# Antibody Fv variants against a Meloidogyne helical domain

An arginine stands at the centre of this site, between a strongly basic stretch of helix and a loop bearing acidic residues. The target was a No apical meristem-associated C-terminal domain-containing protein from Meloidogyne, possibly just one domain of it. All structures and binding effects described here came from prediction, not from experiments.

Target: MEKALDHKLRNLKKRQQRLLQLKADNDSGEIKLDSKQIEALSKLDEIKLQIDSIEELQKLNVKQFKDYKKEMKAYERQRNKMDVGGS

Starting Fv: VH: DVQLQESGPSLVKPSQTLSLTCSVTGDSKKVDYVSWIRKFPGNRLEYMGFVMGDGETDYNPSLKSRISITRDTSKNQYYLDLNSVTTEDTATYYCANSRWSYWGQGTLVTVSA VL: DIVLTQSPATLSVTPGNSVSLSCRASQSSDFFRHWYQQKSHESPRLLIKYTTSLRSGIPSRFSGSGSGTDFTLSINSVETEDFGMYFCQQSDDDLVTFGGGTKLEIK

Predicted structure:
């Protein structure tokens, strides 16, 4: 799950960068785009939403793993105090 | 207008690290990030990689274990480090903006004992 | 990875004649295909972006076309300053790649 999300996110970010470059060329007037190229710019909003969704999922996974680690450390500290008589 | 300029040593010994700097001058706001490209003897061009805005890297898989690309936005400088070089890393090294519209002059780096 | 094969390797032409330079991709890609000119001791110069879009300041005798796996740079009425190396590039896939180049030389 985590590796698949990272791979998809990296590919989406690369595609986003290509489309942002296309948009910058259109906005600058240095390169005149045809209708097919302009139509491709309509995908920017969709790609941004996909990126944001994956990043939200990644943040949730990290938080859940951090919470698990904190709980395990607390349990281990409590068990160690019982074993040593209050260390 | 925007100008890019590569700088660094022209001669590096095998097994050492090749380190280059790309300096951006002029209207630097038109340069969001920099790609590194090299041209081998025999006119073959190879894309090396860049650093994305969020710090994620995109490297040519053939270089992935040896390459590091970083930036210092306060100095408008971009850095290329290529570790463990061999004579096959002899090339002219270029930096270019993300839109490929501005290229540096290129710097020839020779790897020789 | 998308391999770009340029042909011919060398193209000899008399100034005033027209030529076409071929670039063939190993698999179909979108329009993110670009053309560069490089003369001796100079940096690559972007001519055409997105298969067909001429960069501002480049002479109108240059044009680009193509779809699928094949794309072409055309030079209408070659001038003496046009001689040099020409490279195609694709930036549609994971890895940016360049063609091996075509040398345009005087016949």
């Amino acid at each position: 799950m985590e590796k698949a999300l990272d791979h998809k996110l990296r590919n989406l970010k690369k595609r986003q960068q290509r489309l942002l470059q296309l948009k910058a060329d259109n906005d600058s007037g240095e390169i005149k785009l045809d209708s097919k190229q302009i139509e491709a710019l309509s995908k920017l909003d969709e790609i941004k939403l996909q990126i944001d969704s994956i990043e939200e999922l990644q943040k949730l996974n990290v938080k859940q793993f951090k919470d698990y680690k904190k709980e395990m450390k607390a349990y281990e500290r409590q068990r160690n105090k019982m074993d040593v008589g209050g260390s | 207008d925007v100008q890019l300029q590569e700088s660094g040593p022209s001669l590096v010994k095998p097994s050492q690290t090749l380190s280059l700097t790309c300096s951006v001058t002029g209207d630097s706001k038109k340069v969001d990030y920099v790609s590194w490209i090299r041209k081998f003897p025999g006119n073959r061009l190879e894309y090396m990689g860049f650093v994305m805005g969020d710090g994620e890297t995109d490297y040519n898989p053939s270089l992935k274990s040896r390459i590091s690309i970083t930036r210092d936005t306060s100095k408008n400088q971009y850095y290329l480090d290529l570790n463990s070089v061999t004579t096959e890393d002899t090339a002219t090294y270029y930096c270019a903006n993300s839109r490929w519209s501005y290229w540096g002059q290129g710097t020839l780096v020779t790897v020789s004992a | 990875d998308i391999v770009l094969t340029q042909s011919p390797a060398t193209l000899s032409v008399t100034p005033g004649n027209s030529v076409s330079l071929s670039c063939r991709a190993s698999q179909s890609s979108d329009f993110f295909r670009h053309w560069y000119q490089q003369k001796s001791h100079e940096s690559p110069r972007l001519l055409i972006k997105y298969t067909t879009s001429l960069r501002s300041g480049i002479p109108s005798r240059f044009s680009g076309s193509g779809s699928g796996t094949d794309f072409t740079l055309s030079i209408n009425s070659v001038e003496t300053e046009d001689f040099g190396m020409y490279f195609c590039q694709q930036s549609d896939d994971d890895l940016v790649t360049f063609g091996g180049g075509t040398k345009l030389e005087i016949k």

H: and L: mark the binder's heavy and light chains, each numbered sequentially; unprefixed residues belong to the target. Each variant was built on and compared with the template, the best design up to that point.

## 1. H:R99G + L:F31I + L:S91I

H:Arg99 had lain against Gln21 and Ala24 and paired with Asp25. L:Phe31 had covered Leu22, Lys36, Gln37 and Ala40, while L:Ser91 grazed Arg18. Predicted binding was enhanced, and this variant became the template.

L:Ile91 packed on Arg18, L:Ile31 kept all but the Leu22 contact, and H:Gly99 gave up the salt bridge. L:Phe32 also reached Leu19. Better nonpolar packing around Arg18 may have outweighed the losses, though no mutation was tested alone.

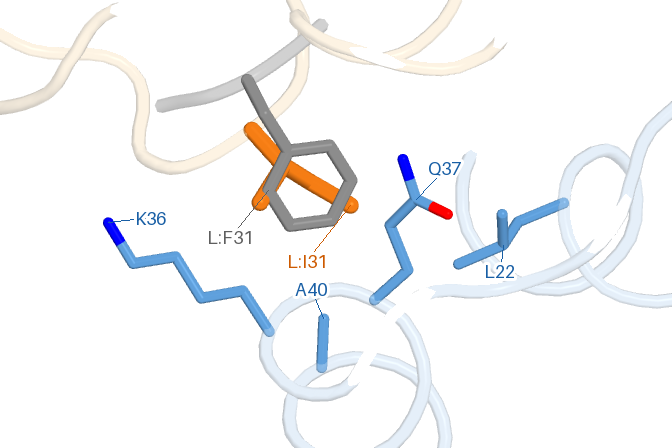
L:F31I beside Leu22, Lys36, Gln37 and Ala40, with the old side chain gray, the new one orange and target residues blue. The close-ups each come from a single predicted structure, whose polar contacts are dashed; only those that persist from model to model count as bonds in the text.

## 2. H:K30T + H:D32K + H:M52L

H:Met52 had rested on Lys14; H:Lys30 and H:Asp32 had no steady partners. With these mutations, predicted binding held about steady, and the template was kept.

H:Leu52 and H:Lys32 only brushed Gln17, and H:Thr30 made no lasting contact. The methionine's packing appeared dispensable.

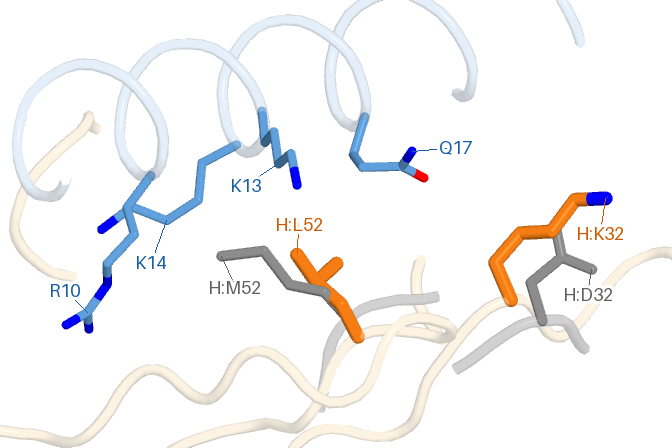
H:M52L and H:D32K with Arg10, Lys13, Lys14 and Gln17.

## 3. H:T57S + H:G99S + L:I91T

H:Thr57 had made a backbone hydrogen bond to Arg10, H:Gly99 had skimmed Gln21, and L:Ile91 had packed on Arg18. The variant's modelled grip loosened, so it was set aside.

Both serines made only glancing contacts. L:Thr91 traded packing for a backbone hydrogen bond to Arg18, and some contacts with Glu30 disappeared. The smaller, polar threonine probably covered the arginine's hydrocarbon stem less well.

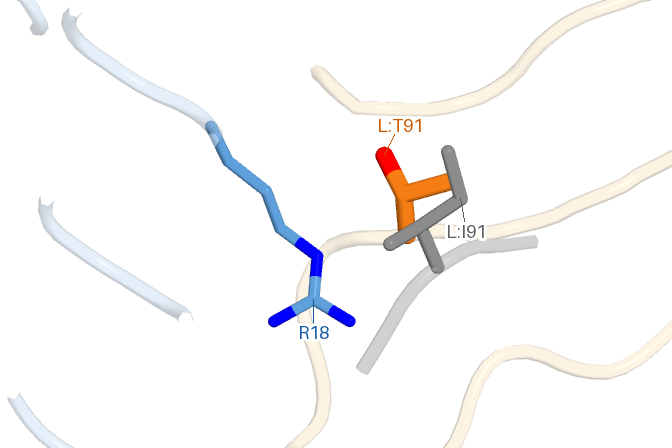
L:I91T next to Arg18.

## 4. H:D54R + H:D58W + L:D94L

H:Asp54 and H:Asp58 had formed salt bridges with Lys13 and Lys14 respectively, while L:Asp94 lightly touched His7, Asn11 and Lys14. Predicted binding was greatly diminished.

The pose shifted. H:Arg54 paired with Asp52, H:Trp58 found no steady partner, and L:Leu94 lay against Lys13, Lys14 and Gln17. Stripping acids from the surface facing the basic helix likely undermined the original placement.

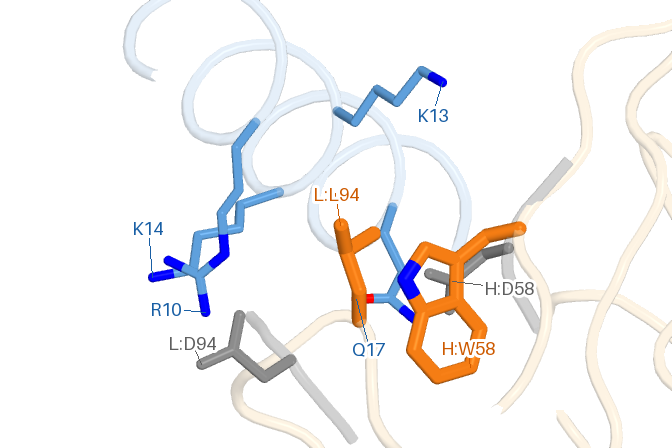
L:D94L and H:D58W with Arg10, Lys13, Lys14 and Gln17, the old binder overlaid on the variant's pose.

## 5. H:D58E + H:S101K + L:T52I

H:Asp58 had paired with Lys14, H:Ser101 had grazed Glu30, and L:Thr52 had hydrogen-bonded to Asp34 and Gln37. Introducing these mutations gave much looser predicted binding.

H:Glu58 kept Lys14 and added a salt bridge to Arg10, while H:Lys101 had no stable contact. L:Ile52 touched Asp34 but lacked a hydroxyl for the old hydrogen bonds, a plausible cost that the extra ion pair did not offset.

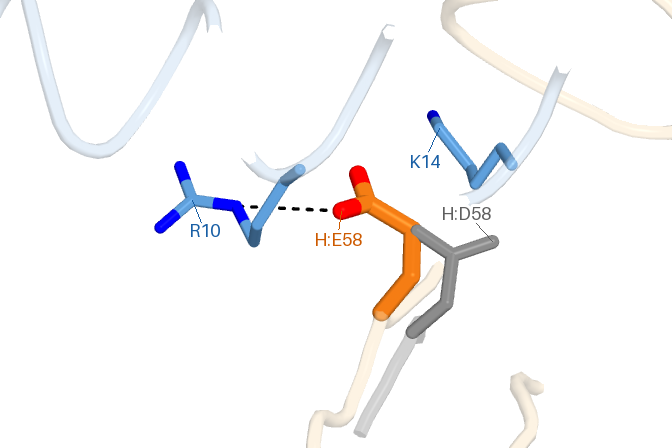
H:D58E facing Arg10 and Lys14.

## 6. H:D54N + L:R55L + L:I91P

H:Asp54 had paired with Lys13 and L:Arg55 with Glu30, while L:Ile91 leaned on Arg18. The computed grip on the target loosened.

H:Asn54 hardly reached Lys13, L:Leu55 merely packed on Glu30, and L:Pro91 met Arg18 through a backbone hydrogen bond. L:Phe32 moved off Arg18 toward Lys36, Gln37 and Ala40. Uncovering Arg18 may have mattered, although the lost salt bridges clouded that reading.

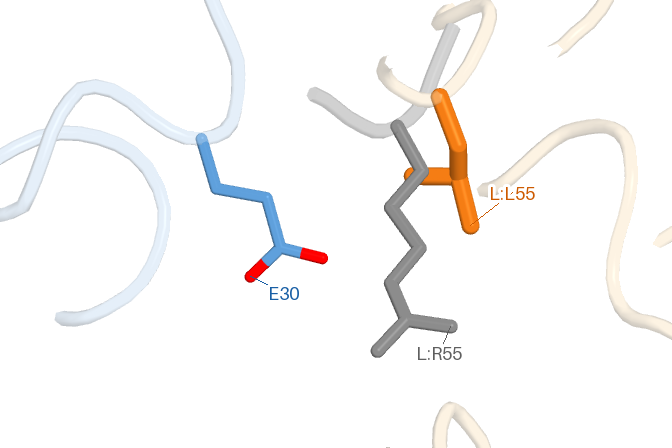
L:R55L beside Glu30.

## 7. L:Y50W + L:S56Y + L:D92S

L:Tyr50 had nestled among Leu22, Asp25, Ile31 and Gln37, hydrogen-bonding to Asp25, Gln37 and the Leu22 backbone. L:Ser56 had bonded to Glu30 and L:Asp92 to Arg18, both through their backbones. Binding was sharply diminished in the prediction.

L:Trp50 kept the Asp25 and Gln37 bonds but lost Ile31 and the Leu22 backbone bond, spreading toward Arg18 and Gln21. L:Tyr56 left Glu30, whereas L:Ser92 retained its bond. The larger ring probably fitted the tyrosine's niche poorly.

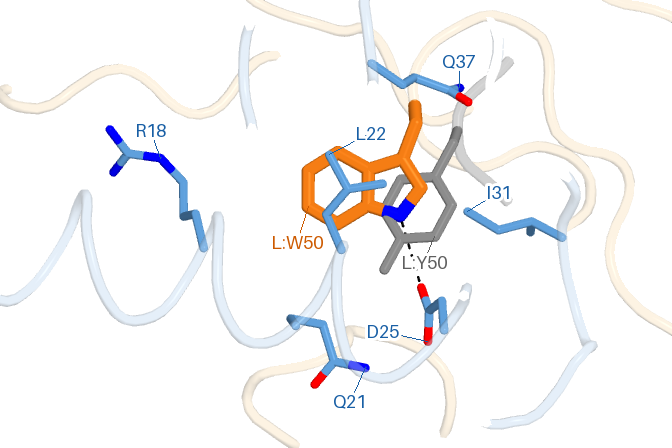
L:Y50W among Arg18, Gln21, Leu22, Asp25, Ile31 and Gln37.

## 8. H:K30S + L:R33L + L:I91P

Of these positions, only L:Ile91 had a steady target contact, with Arg18. The mutations brought far looser predicted binding.

No reliable pose emerged, so contacts could not explain the result. Variant 6 had still docked with L:Pro91, which raised the possibility that L:Arg33 supported the binding loops indirectly.

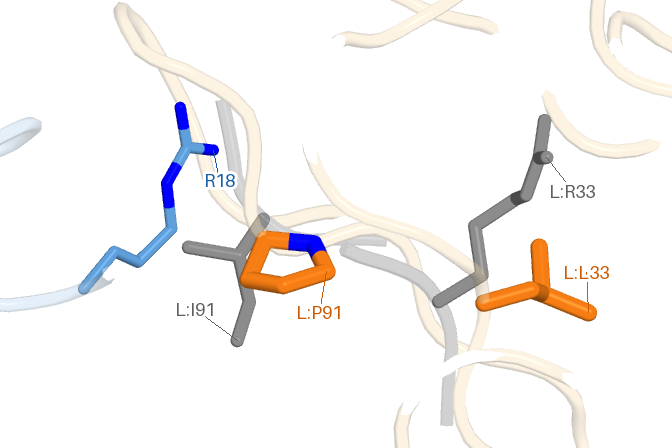
L:I91P and L:R33L with Arg18.

## 9. H:M52K + H:T57A + L:R55L

H:Met52 had touched Lys14, H:Thr57 had bonded to Arg10, and L:Arg55 had paired with Glu30. The modelled grip neither tightened nor loosened appreciably, and the template stayed.

H:Lys52 skimmed Gln17, H:Ala57 lost Arg10, and L:Leu55 scarcely met Glu30. The salt bridge from H:Asp54 to Lys13 also vanished. These peripheral contacts seemed to contribute little, pointing back to L:I91P as the likelier liability in variant 6.

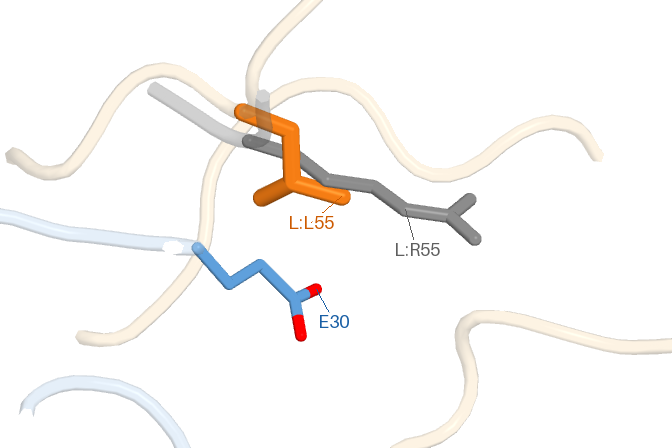
L:R55L near Glu30.

## 10. L:Y50L + L:T52I + L:S56D

L:Tyr50 had linked Leu22, Asp25, Ile31 and Gln37; L:Thr52 had bonded to Asp34 and Gln37, and L:Ser56 to Glu30. Predicted binding was heavily diminished.

The variant could not be placed with confidence. Leucine and isoleucine side chains cannot form hydrogen bonds, so the polar network of this CDR-L2 loop was presumably dismantled.

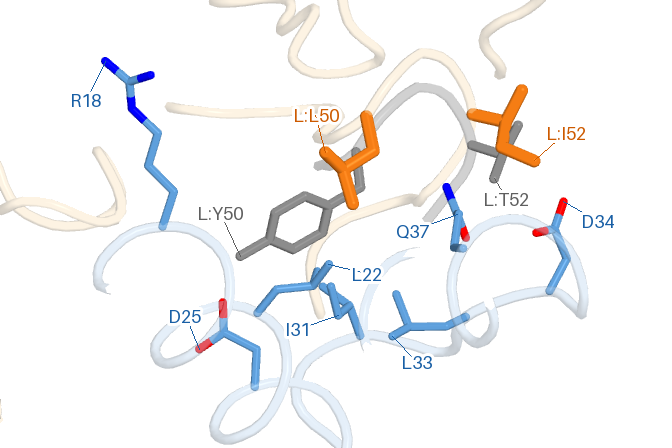
L:Y50L and L:T52I with Arg18, Leu22, Asp25, Ile31, Leu33, Asp34 and Gln37.

## 11. H:S98Q + L:R55Q + L:D94L

H:Ser98 had hydrogen-bonded to Gln21, L:Arg55 had paired with Glu30, and L:Asp94 had brushed His7, Asn11 and Lys14. With these replaced, the prediction was for looser binding.

H:Gln98 lost the hydrogen bond, L:Gln55 and L:Ser56 left Glu30, and L:Leu94 touched Asn11 and Lys14 only faintly. Since variant 9 had tolerated losing Glu30, suspicion fell on position H:98 or on removing an acid near the basic helix.

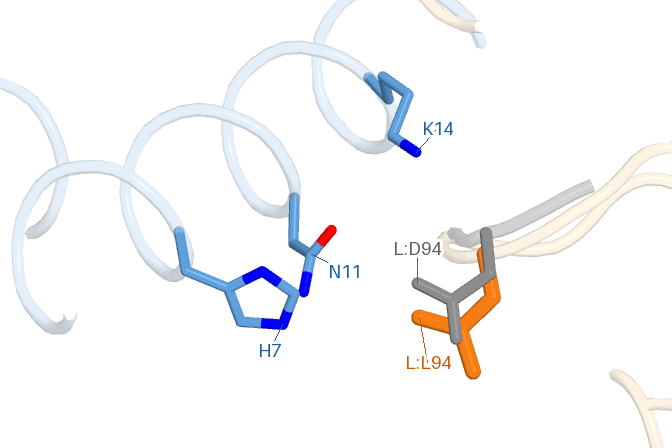
L:D94L with His7, Asn11 and Lys14.

## 12. H:S98P + L:S53E + L:D93E

H:Ser98 had bonded to Gln21, and L:Ser53 to Gln37 while touching Ile31. L:Asp93 had bridged Arg15 and Arg18, also contacting Asn11 and Lys14. The variant's predicted grip loosened greatly.

H:Pro98 and L:Glu53 lost their hydrogen bonds, and the glutamate sat near the like-charged Asp34. L:Glu93 kept Arg15 but released Arg18. Repulsion and an acid too long to engage both arginines were plausible causes.

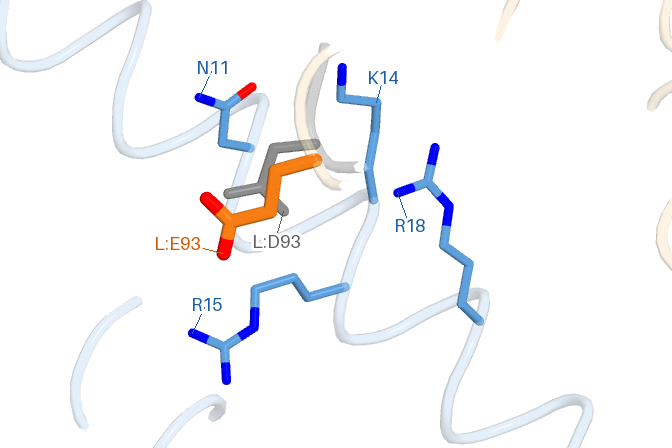
L:D93E with Asn11, Lys14, Arg15 and Arg18.

## 13. L:S29A + L:R55E + L:V96I

L:Arg55 had formed a salt bridge with Glu30; L:Ser29 and L:Val96 had no lasting target contact. Predicted binding was enhanced, making this the new template.

L:Ala29 and L:Ile96 remained without steady partners, and L:Glu55 lay near Glu30, normally an unfavorable pairing. However, L:Lys49 now paired with Glu30 and L:Asp94 hydrogen-bonded to Asn11, while H:Ser98 lost its bond to Gln21. The gain may have come from this rearrangement, but the contacts did not settle it.

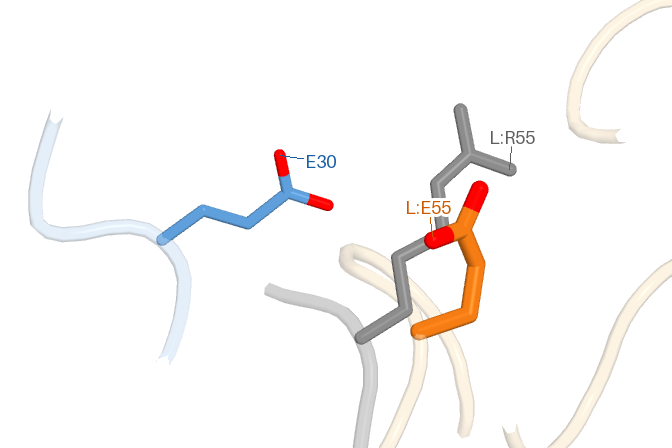
L:R55E beside Glu30.

## 14. L:Y50F + L:D92S + L:D93N

L:Tyr50 had held its network around Leu22 and Asp25, L:Asp92 had grazed Arg18, and L:Asp93 had bridged Arg15 and Arg18. Introducing the mutations gave far looser computed binding.

No dependable pose was found. Although shapes changed little, the tyrosine hydroxyl and the negative charges were gone, suggesting that the hydrogen bonding, the charge or both were needed.

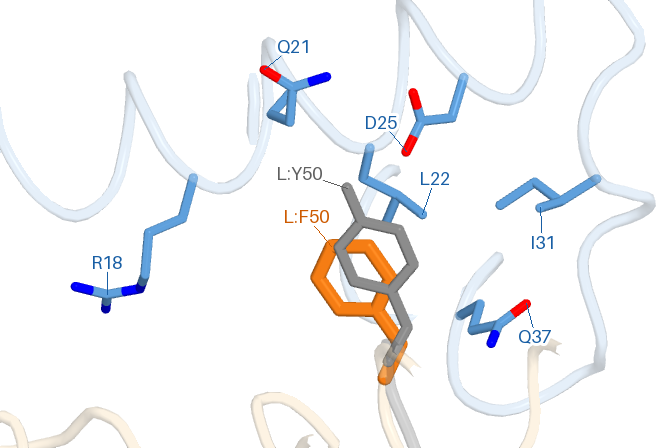
L:Y50F overlaid on the template's pose, with Arg18, Gln21, Leu22, Asp25, Ile31 and Gln37.

## 15. H:Y33N + L:I31Q + L:F32W

H:Tyr33 had packed on Gln17, L:Ile31 on Lys36, Gln37 and Ala40, and L:Phe32 on Arg18 and Leu19. The modelled grip loosened drastically.

H:Asn33 barely reached Gln17, L:Gln31 disengaged, and L:Trp32 lay on Leu22 instead. L:Tyr50 also lost Gln37. Polar or oversized replacements seemed ill suited to these packing positions.

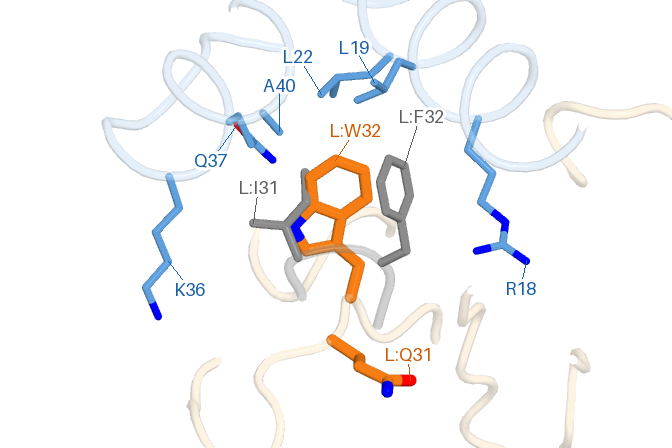
L:F32W and L:I31Q with Arg18, Leu19, Leu22, Lys36, Gln37 and Ala40.

## 16. H:D58N + L:I31V + L:S53H

H:Asp58 had paired with Lys14, L:Ile31 had covered Lys36, Gln37 and Ala40, and L:Ser53 had met Ile31 and Gln37. Expected binding was severely diminished.

The pose was too uncertain to read. Lost charge, a shorter nonpolar side chain and a bulky ring replacing serine could each have contributed.

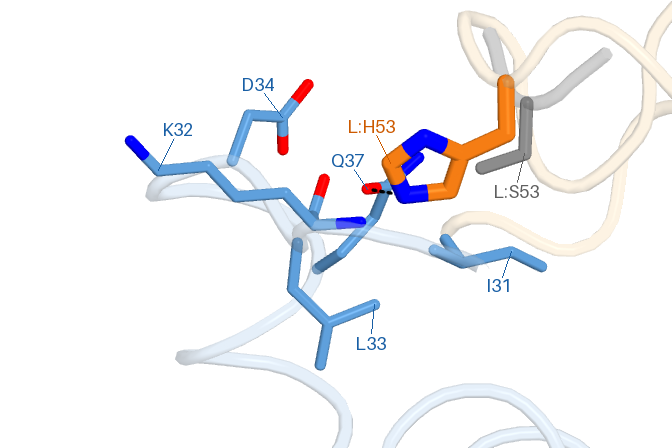
L:S53H with Ile31, Lys32, Leu33, Asp34 and Gln37.

## 17. L:S56P + L:I91E + L:D93E

L:Ser56 had brushed Glu30, L:Ile91 had packed on Arg18, and L:Asp93 had engaged Asn11, Lys14, Arg15 and Arg18. These mutations led to much looser predicted binding.

L:Pro56 packed on Glu30, but L:Lys49 lost its salt bridge there. L:Glu91 paired with Arg18, while L:Glu93 held only Arg15. As in variant 12, glutamate seemed a poor substitute for L:Asp93, even with another acid serving Arg18.

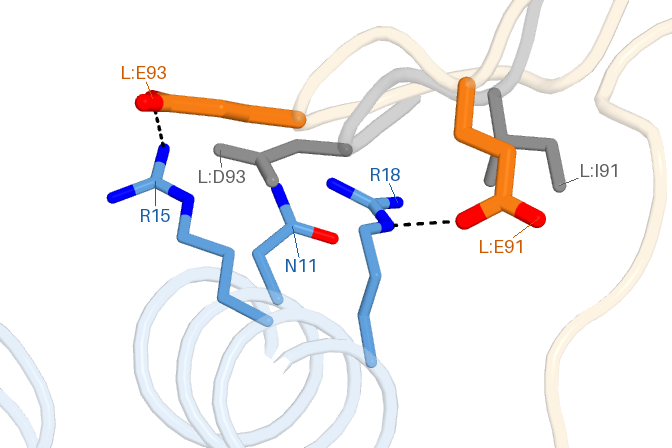
L:D93E and L:I91E with Asn11, Arg15 and Arg18.

## What the target wanted

Variant 13 was the best overall, carrying H:R99G + L:F31I + L:S91I and L:S29A + L:R55E + L:V96I. It was predicted to bind far better than the starting Fv, with moderate confidence in the interface.

Final Fv: VH: DVQLQESGPSLVKPSQTLSLTCSVTGDSKKVDYVSWIRKFPGNRLEYMGFVMGDGETDYNPSLKSRISITRDTSKNQYYLDLNSVTTEDTATYYCANSGWSYWGQGTLVTVSA VL: DIVLTQSPATLSVTPGNSVSLSCRASQSADIFRHWYQQKSHESPRLLIKYTTSLESGIPSRFSGSGSGTDFTLSINSVETEDFGMYFCQQIDDDLITFGGGTKLEIK

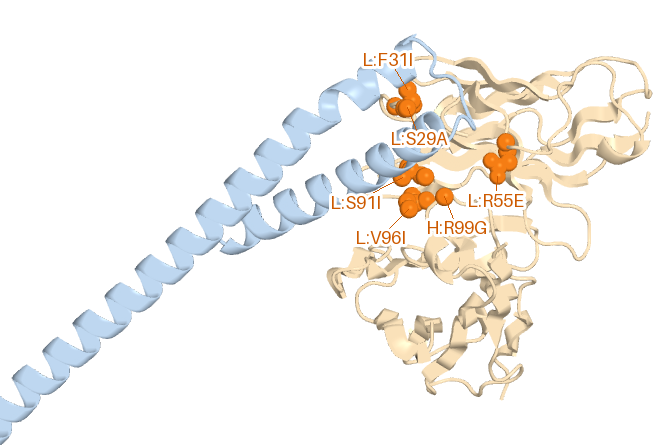
The final complex, with the target pale blue, the binder pale orange and side chains that differ from the start as orange spheres.

Because mutations always came in groups, preferences at single positions remained inferences. On the basic helix, the predictions favored short acids: L:Asp93 for Arg15 and Arg18, and H:Asp58 for Lys14, with L:Asp94 nearby. They also favored nonpolar cover for Arg18 from L:Ile91 and L:Phe32, and L:Ile31 against Lys36, Gln37 and Ala40.

Around Leu22, Asp25 and Ile31, the models preferred L:Tyr50, which combined a ring with a hydroxyl. Small hydroxyl side chains suited the neighbors, L:Thr52 for Asp34 and Gln37, and L:Ser53 for Gln37. Positions H:52 and L:55 were more forgiving.

The predictions argued against replacing L:Tyr50, lengthening or neutralizing L:Asp93, putting polar residues or proline in the packing positions, and placing an acid beside Asp34. An added salt bridge was not enough when the surrounding packing and hydrogen bonds suffered.